Student: The target is the PhiH1 repressor-like protein from Halobacteria: MSTAEPIMDADDMRDADWAILEVLREGRANAPLIAEQAGYSAQYVRERLGRLKQDDIVEPLGHGMYAINPEEIPNREDGDA

The starting antibody Fv has a heavy chain (HC) and a light chain (LC), each numbered sequentially: VH: EVQLVESGGGLVQPGGSLRLSCAASGFTISDHSMSWVRQAPGKGLEWVATISDDGDFIYYLDSVKGRFTISRDSSKNTLYLQMNSLRAEDTAVYYCAPMGDHGKDYWGQGTLVTVSS VL: DIQMTQSPSSLSASVGDRVTITCKASQNIDSFVAWYQQKPGKAPKTLIYLASRLQTGVPSRFSGSGSGTDFTLTISSLQPEDFATYFCLQDYEAPLTFGQGTKVEIK

Predicted complex (target, then binder):
Amino acid sequence: MSTAEPIMDADDMRDADWAILEVLREGRANAPLIAEQAGYSAQYVRERLGRLKQDDIVEPLGHGMYAINPEEIPNREDGDA
Amino acid sequence: EVQLVESGGGLVQPGGSLRLSCAASGFTISDHSMSWVRQAPGKGLEWVATISDDGDFIYYLDSVKGRFTISRDSSKNTLYLQMNSLRAEDTAVYYCAPMGDHGKDYWGQGTLVTVSS
Amino acid sequence: DIQMTQSPSSLSASVGDRVTITCKASQNIDSFVAWYQQKPGKAPKTLIYLASRLQTGVPSRFSGSGSGTDFTLTISSLQPEDFATYFCLQDYEAPLTFGQGTKVEIK
């Protein structure tokens, strides 16, 4: 079983997805807090969190809180640095 | 340079069908959560439907569920609203807009739908 | 569903007046309110998002405040181009809902 293969690849990621992950790298958060920090509507962030959860990039922790699964995050295409 | 152009409005009898289109240029439809918003003559704004940027989540105003279908075609960079079983209360100017990304305040000019015998 | 109750439904004001429009949400929506301006025959235009953040290109005489359930749009000194209809919108959750609108008219 390989843990290195991402479910979504970097081409599937939206700008909002990267913004969500940046918020979650600083600690667990719920959709409204993520949305405020990332500058999107709460509804849109819930849509993206649903997609990220479906591919195991984030996991729900209860009470609307989320955390990242760092092993599932795709590598960004702009960087080999 | 970003343009959203709604089309497909017109006069239709009650019970009829109509398909609205929202063609985008300078802007990729499938990168955004897209909505239809309508406004009856002399009335306020009413949200009608949203399709998420990946297409996985679709939401409708209760009064249009089962009659309207929001969809898109990424190859044509176009959002659609299929409207079936039209009623007089569906008479409105219909706008498309990417609601959800506050940096993207783009609206089309609207297309008028009139449901009248 | 979240109801947005906007008041007043209309008001008359003179150039230079301070104008205040309010929206009340039927439940806590944190800061997820946007304010729109609409002129006759035109599409709406965003003024304020996240309750208090000014959209790019919007004059600083517009401001928004509030959180939870009570929200306010303020025009500090009304200008001739501000005679329009104003709407609040909650974008906390679907179904998205607008307030009924406030028409600002010349006194």

Tutor: All the structures and outcomes here are computed predictions, not experimental measurements.

Student: What is the predicted net effect on binding of asparagine in place of HC Ser33, tryptophan in place of HC Ser52 and arginine in place of HC Tyr59?

Tutor: A large predicted loss, so the starting design remains the template, the best so far on which each variant is built. There, HC Ser33 rests against target Tyr44, HC Ser52 grazes target Glu47, and HC Tyr59 touches that glutamate and hydrogen-bonds to target Gln43. The variant cannot be placed reliably. Tryptophan may crowd the site, but any of the swaps could be responsible.

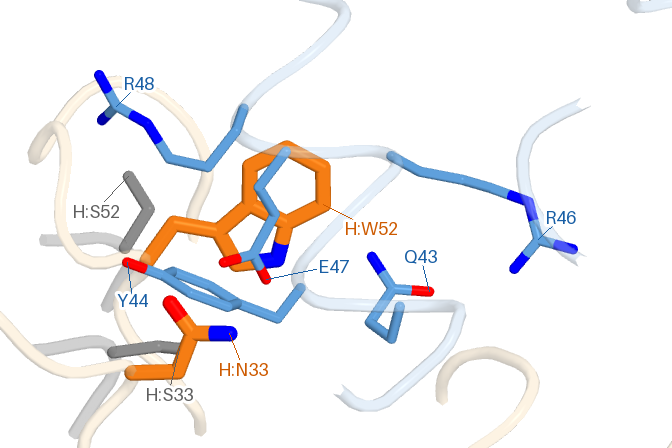
Asparagine in place of HC Ser33 and tryptophan in place of HC Ser52 are overlaid on the template's pose near target Tyr44 and Glu47, with old side chains gray, new ones orange and target residues blue. Dashes in these pictures mark polar contacts in a single prediction; some don't hold up in repeat predictions, and the text doesn't count them.

Student: Is complex formation favoured or disfavoured by tyrosine in place of HC Asp53, tryptophan in place of HC Asp54 and tyrosine in place of LC Asp91?

Tutor: Strongly disfavoured in the prediction, with no dependable pose. In the template, both HC aspartates form salt bridges with target Arg48, and HC Asp53 also pairs with target Arg14. LC Asp91 bonds backbone to backbone with target Ala42 and Gln43. Aromatic rings give up the complementary charges and may not fit.

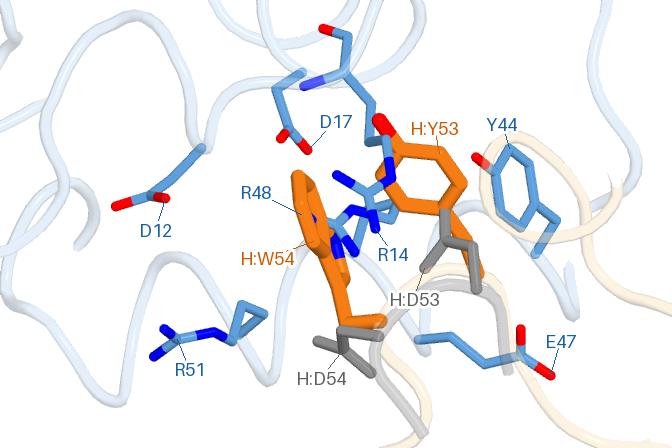
Tyrosine in place of HC Asp53 and tryptophan in place of HC Asp54 are overlaid on the template's pose near target Arg14 and Arg48.

Student: Is predicted binding better with tyrosine in place of HC Phe57 and phenylalanine in place of HC Gly100, or not?

Tutor: Not. It's predicted to be far worse, and the pose is uncertain. HC Phe57 lies against target Glu47, while HC Gly100 makes a backbone hydrogen bond with target Ser41. Such a close approach probably leaves little room for a ring.

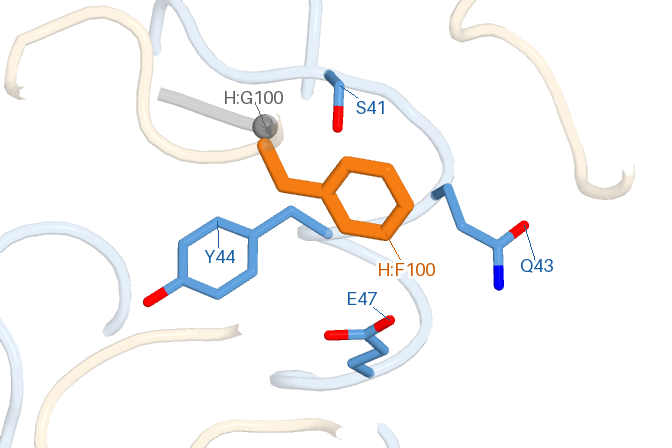
Phenylalanine in place of HC Gly100 is shown with target Ser41 and Tyr44.

Student: In which direction do serine in place of LC Asp30 and isoleucine in place of LC Leu50 push modelled binding?

Tutor: Upward, and this becomes the template. LC Ile50 touches target Glu36 and Gly39, as leucine did. LC Asp30 skimmed target Pro32, whereas serine skims target Glu36. The contacts explain little, though removing a negative charge near that glutamate may ease repulsion.

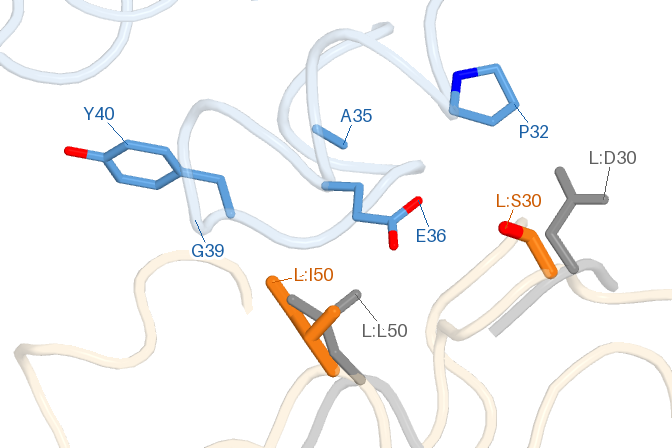
Isoleucine in place of LC Leu50 and serine in place of LC Asp30 appear with target Pro32, Glu36 and Gly39.

Student: What is the net effect of alanine in place of HC Ser33, methionine in place of HC Asp101 and phenylalanine in place of HC His102?

Tutor: A large loss in predicted binding, without a trustworthy pose. In this template HC Ser33 hydrogen-bonds to target Glu47, which alanine's side chain cannot do. HC Asp101 and His102 lie against target Tyr40, where greasier side chains need not fit better.

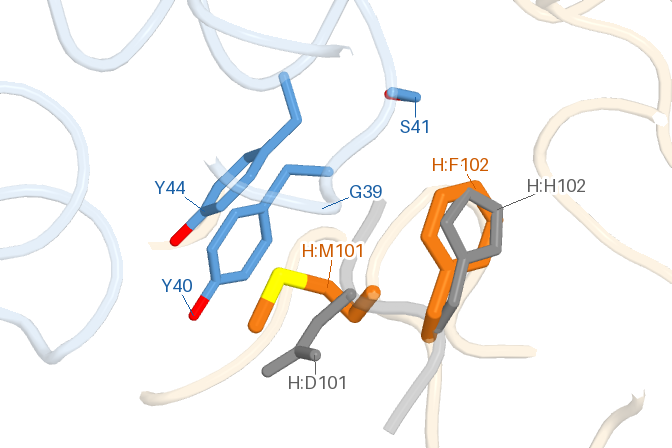
Phenylalanine in place of HC His102 and methionine in place of HC Asp101 appear with target Tyr40 and Tyr44.

Student: Is the complex favoured or disfavoured by serine in place of HC Asp53, serine in place of HC Gly100 and phenylalanine in place of LC Asp91?

Tutor: Heavily disfavoured, by the prediction, and no clear pose emerges. Serine cannot replace the salt bridges from HC Asp53 to target Arg14 and Arg48. The other swaps may disturb backbone bonding along target Ser41 to Gln43.

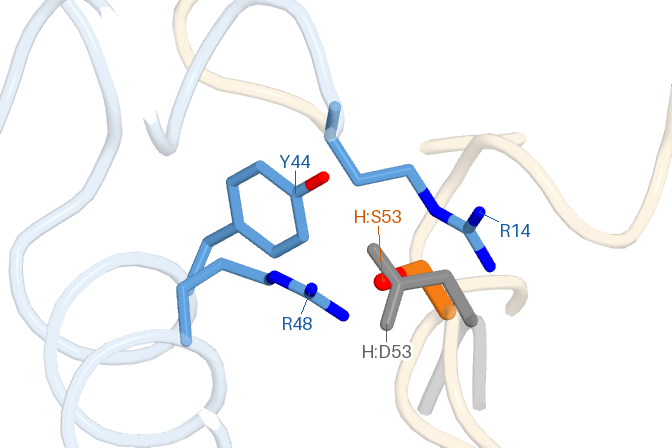
Serine in place of HC Asp53 is overlaid on the template's pose beside target Arg14, Tyr44 and Arg48.

Student: Is binding expected to improve with lysine in place of HC Phe57 and glutamine in place of LC Ala94?

Tutor: No, it's predicted to be about unchanged, so the template stays. HC Lys57 loses the ring's contact with target Glu47 and forms no lasting salt bridge. LC Gln94 still touches and hydrogen-bonds to target Gln43, which gains contact with LC Leu96 but loses its bond to HC Tyr59. These changes may cancel.

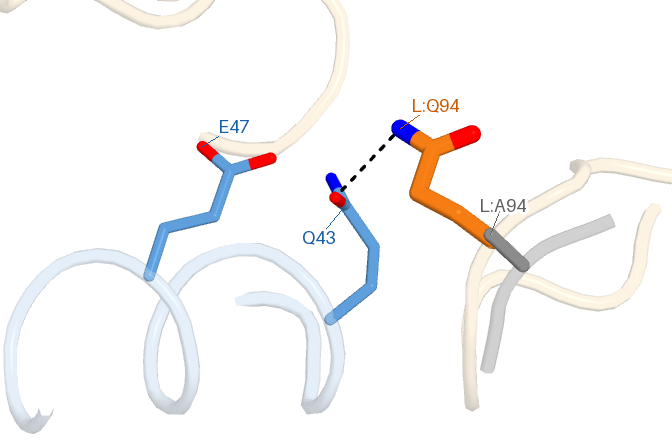
Glutamine in place of LC Ala94 is shown with target Gln43 and Glu47.

Student: Which way does modelled binding move with phenylalanine in place of HC Gly100 and leucine in place of LC Ile50?

Tutor: Sharply downward, leaving no reliable pose. Leucine already fitted against target Glu36 and Gly39 in the starting design, so suspicion falls on phenylalanine, which probably obstructs the backbone's approach to target Ser41.

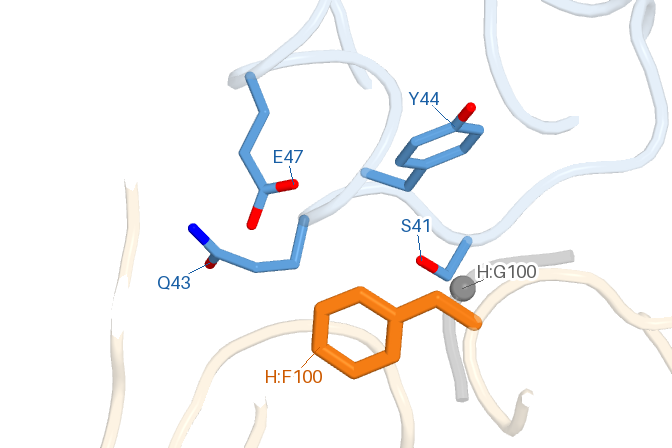
Phenylalanine in place of HC Gly100 appears with target Ser41, Gln43 and Tyr44.

Student: What net effect follows from tyrosine in place of HC Phe57, asparagine in place of LC Asp91 and glutamine in place of LC Glu93?

Tutor: A net loss in computed binding. HC Tyr57 keeps the contact with target Glu47, and LC Gln93 still only brushes target Gln43 and Arg46. LC Asn91 retains the backbone bond to target Gln43 but loses the one to Ala42, a plausible cause.

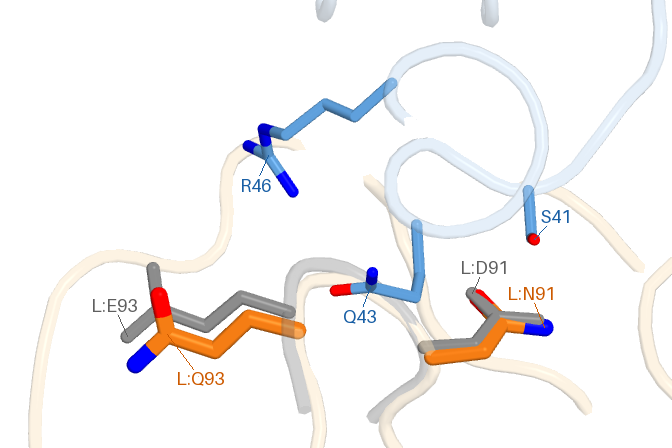
Asparagine in place of LC Asp91 and glutamine in place of LC Glu93 appear with target Ser41, Gln43 and Arg46.

Student: Do phenylalanine in place of LC Ser30, asparagine in place of LC Arg53 and aspartate in place of LC Glu93 favour or disfavour the complex?

Tutor: They are predicted to disfavour it, and the pose is unresolved. LC Ser30 and Glu93 hardly touch the target, but LC Arg53 hydrogen-bonds to the backbone of target Glu36. Asparagine may be too short to reach.

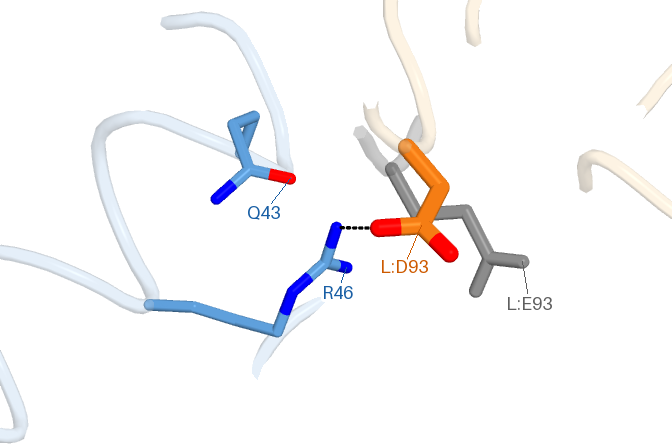
Aspartate in place of LC Glu93 is shown with target Gln43 and Arg46.

Student: Is predicted binding better after tryptophan in place of HC Asp54 and leucine in place of LC Tyr92?

Tutor: No, the prediction is worse. Tryptophan trades the salt bridge with target Arg48 for contacts with target Met8, Asp12 and Arg51. Neighbouring HC Asp53 loses its backbone bond to target Arg14 and its packing against Tyr44, while LC Leu92 loses the backbone bond to target Gln43. New contacts, including HC Asp31 with target Arg14, apparently fail to compensate.

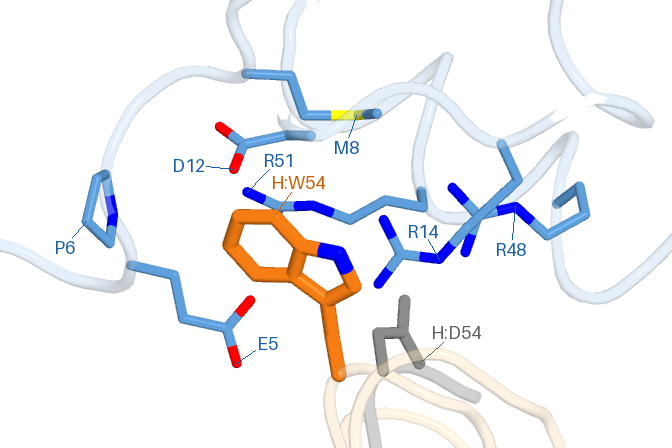
Tryptophan in place of HC Asp54 appears with target Met8, Asp12, Arg48 and Arg51.

Student: In which direction do tyrosine in place of HC Met99, histidine in place of LC Gln55 and serine in place of LC Ala94 push predicted binding?

Tutor: Strongly upward, making this the template. HC Met99 only grazed target Ser41, whereas tyrosine lies against target Glu47 and hydrogen-bonds to it, as suits a ring tipped with a hydroxyl. LC Ser94 keeps alanine's contacts with target Gln43, and LC position 55 has no stable contact either way. Tyrosine is the likeliest contributor, though not isolated. The gain comes despite losing the bonds from HC Asp54 to target Arg48 and HC Tyr59 to target Gln43.

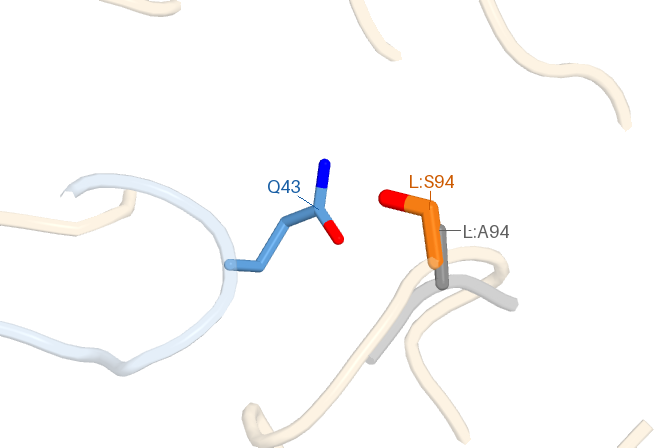
Serine in place of LC Ala94 is shown with target Gln43.

Student: What is the net effect of glycine in place of HC Ser30, asparagine in place of HC Ser33 and glutamine in place of LC Asp91?

Tutor: A large loss in expected binding, with no credible pose. HC Ser30 merely brushes target Arg14, but HC Ser33 fits against target Tyr44 and Glu47, and LC Asp91 against target Ser41. Longer side chains may disrupt those two close fits.

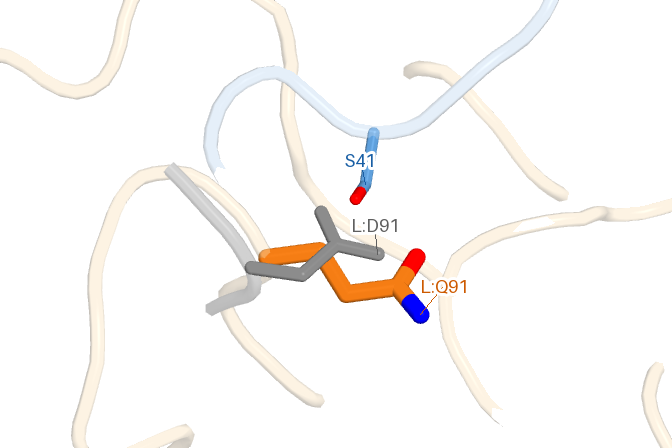
Glutamine in place of LC Asp91 is shown with target Ser41.

Student: Is complex formation favoured or disfavoured by glycine in place of HC Ser33 and serine in place of HC Gly100?

Tutor: Disfavoured, in the model. HC Gly33 loses the hydrogen bond to target Glu47 and most contact with Tyr44. HC Ser100 keeps the backbone bond to target Ser41 and adds contact with Tyr44, so a small side chain can fit, although HC His102 loses contact with target Tyr40. Either swap could be costly.

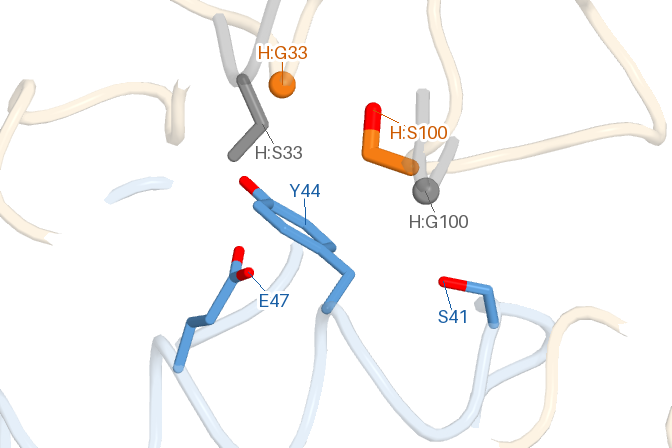
Serine in place of HC Gly100 and glycine in place of HC Ser33 appear with target Ser41, Tyr44 and Glu47.

Student: Is modelled binding better with glycine in place of HC Tyr99 and alanine in place of LC Ser94, or not?

Tutor: Not. It's predicted to be much worse. Glycine loses tyrosine's hold on target Glu47, and HC Ser33 and Ser52 lose theirs too. LC Ala94 keeps its backbone bond to target Gln43 but no longer packs there. HC Asp54 and Tyr59 regain bonds without rescuing the variant. Since alanine served in earlier templates, the missing tyrosine probably matters more.

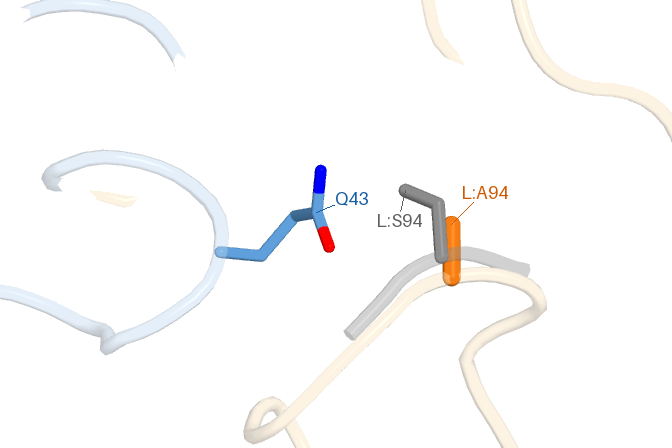
Alanine in place of LC Ser94 is shown with target Gln43.

Student: Which way do arginine in place of HC Asp101 and leucine in place of LC Ser30 push computed binding?

Tutor: Steeply downward. Arginine touches target Tyr44 as well as Tyr40, and leucine settles against target Pro32. However, HC Tyr99 stops packing against target Glu47, and LC Tyr92 loses its backbone bond to target Gln43. The added bulk or reversed charge may shift the binder off more useful contacts.

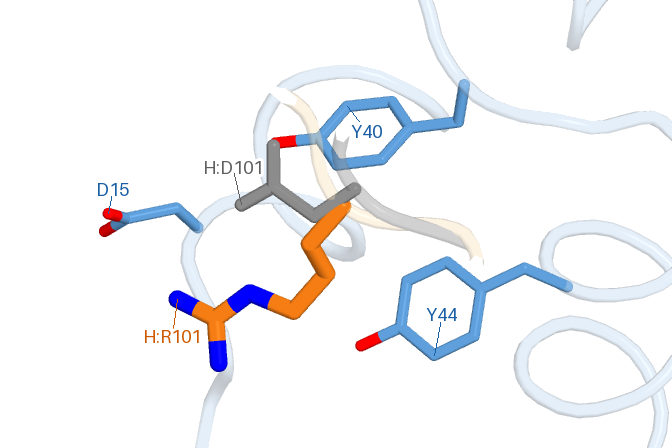
Arginine in place of HC Asp101 appears with target Asp15, Tyr40 and Tyr44.

Student: What is the net effect of methionine in place of HC Phe57, histidine in place of HC Tyr99 and glutamate in place of HC Asp101?

Tutor: A net loss in predicted binding. Methionine preserves the contact with target Glu47, and glutamate reaches target Tyr44 besides Tyr40, while HC Asp53 stops packing against target Tyr44. HC His99 only skims target Glu47, perhaps being too short to reproduce tyrosine's hydrogen bond.

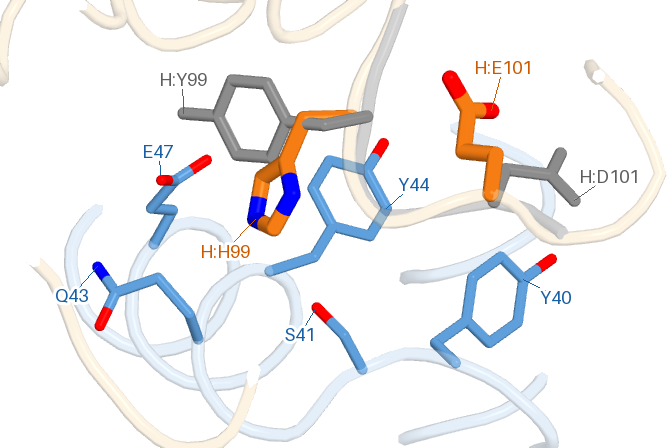
Histidine in place of HC Tyr99 and glutamate in place of HC Asp101 appear with target Tyr40, Tyr44 and Glu47.

Student: Which design comes out best overall?

Tutor: The one carrying HC Tyr99 with LC Ser30, Ile50, His55 and Ser94. It is predicted to bind far better than the start, with moderate confidence in its modelled interface: VH: EVQLVESGGGLVQPGGSLRLSCAASGFTISDHSMSWVRQAPGKGLEWVATISDDGDFIYYLDSVKGRFTISRDSSKNTLYLQMNSLRAEDTAVYYCAPYGDHGKDYWGQGTLVTVSS VL: DIQMTQSPSSLSASVGDRVTITCKASQNISSFVAWYQQKPGKAPKTLIYIASRLHTGVPSRFSGSGSGTDFTLTISSLQPEDFATYFCLQDYESPLTFGQGTKVEIK

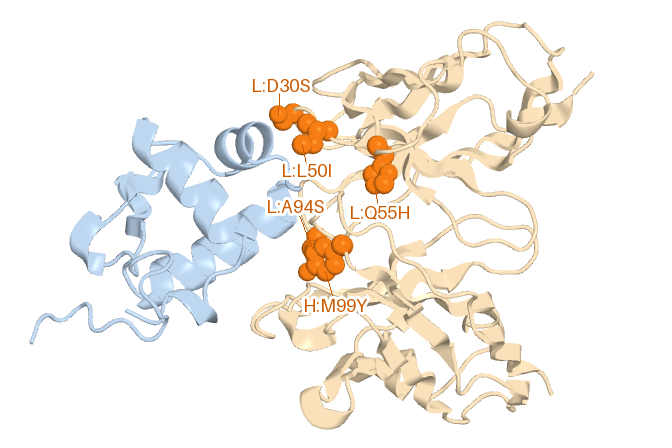
The final complex shows the target in pale blue, the binder in pale orange and side chains that differ from the start as orange spheres.

Student: What does this target want from a binder?

Tutor: The swaps came in groups, so individual preferences are inferred. The predictions favour hydroxyl-bearing HC Tyr99 and Ser33 at target Glu47, and acidic HC Asp53 between target Arg14 and Arg48. They favour backbone pairing along target Ser41 to Gln43, through tiny HC Gly100 and LC Asp91 and Tyr92. Around that core, they retain polar HC Asp101 and His102 against target Tyr40, with aromatic LC Phe32, long LC Arg53 and small, neutral LC Ser30 near target Glu36. HC position 57 and LC position 94 seem more tolerant. The predictions argue against a ring at HC position 100, replacing LC Asp91, shortening HC Tyr99, or adding bulky contacts at the expense of the central hydrogen bonds.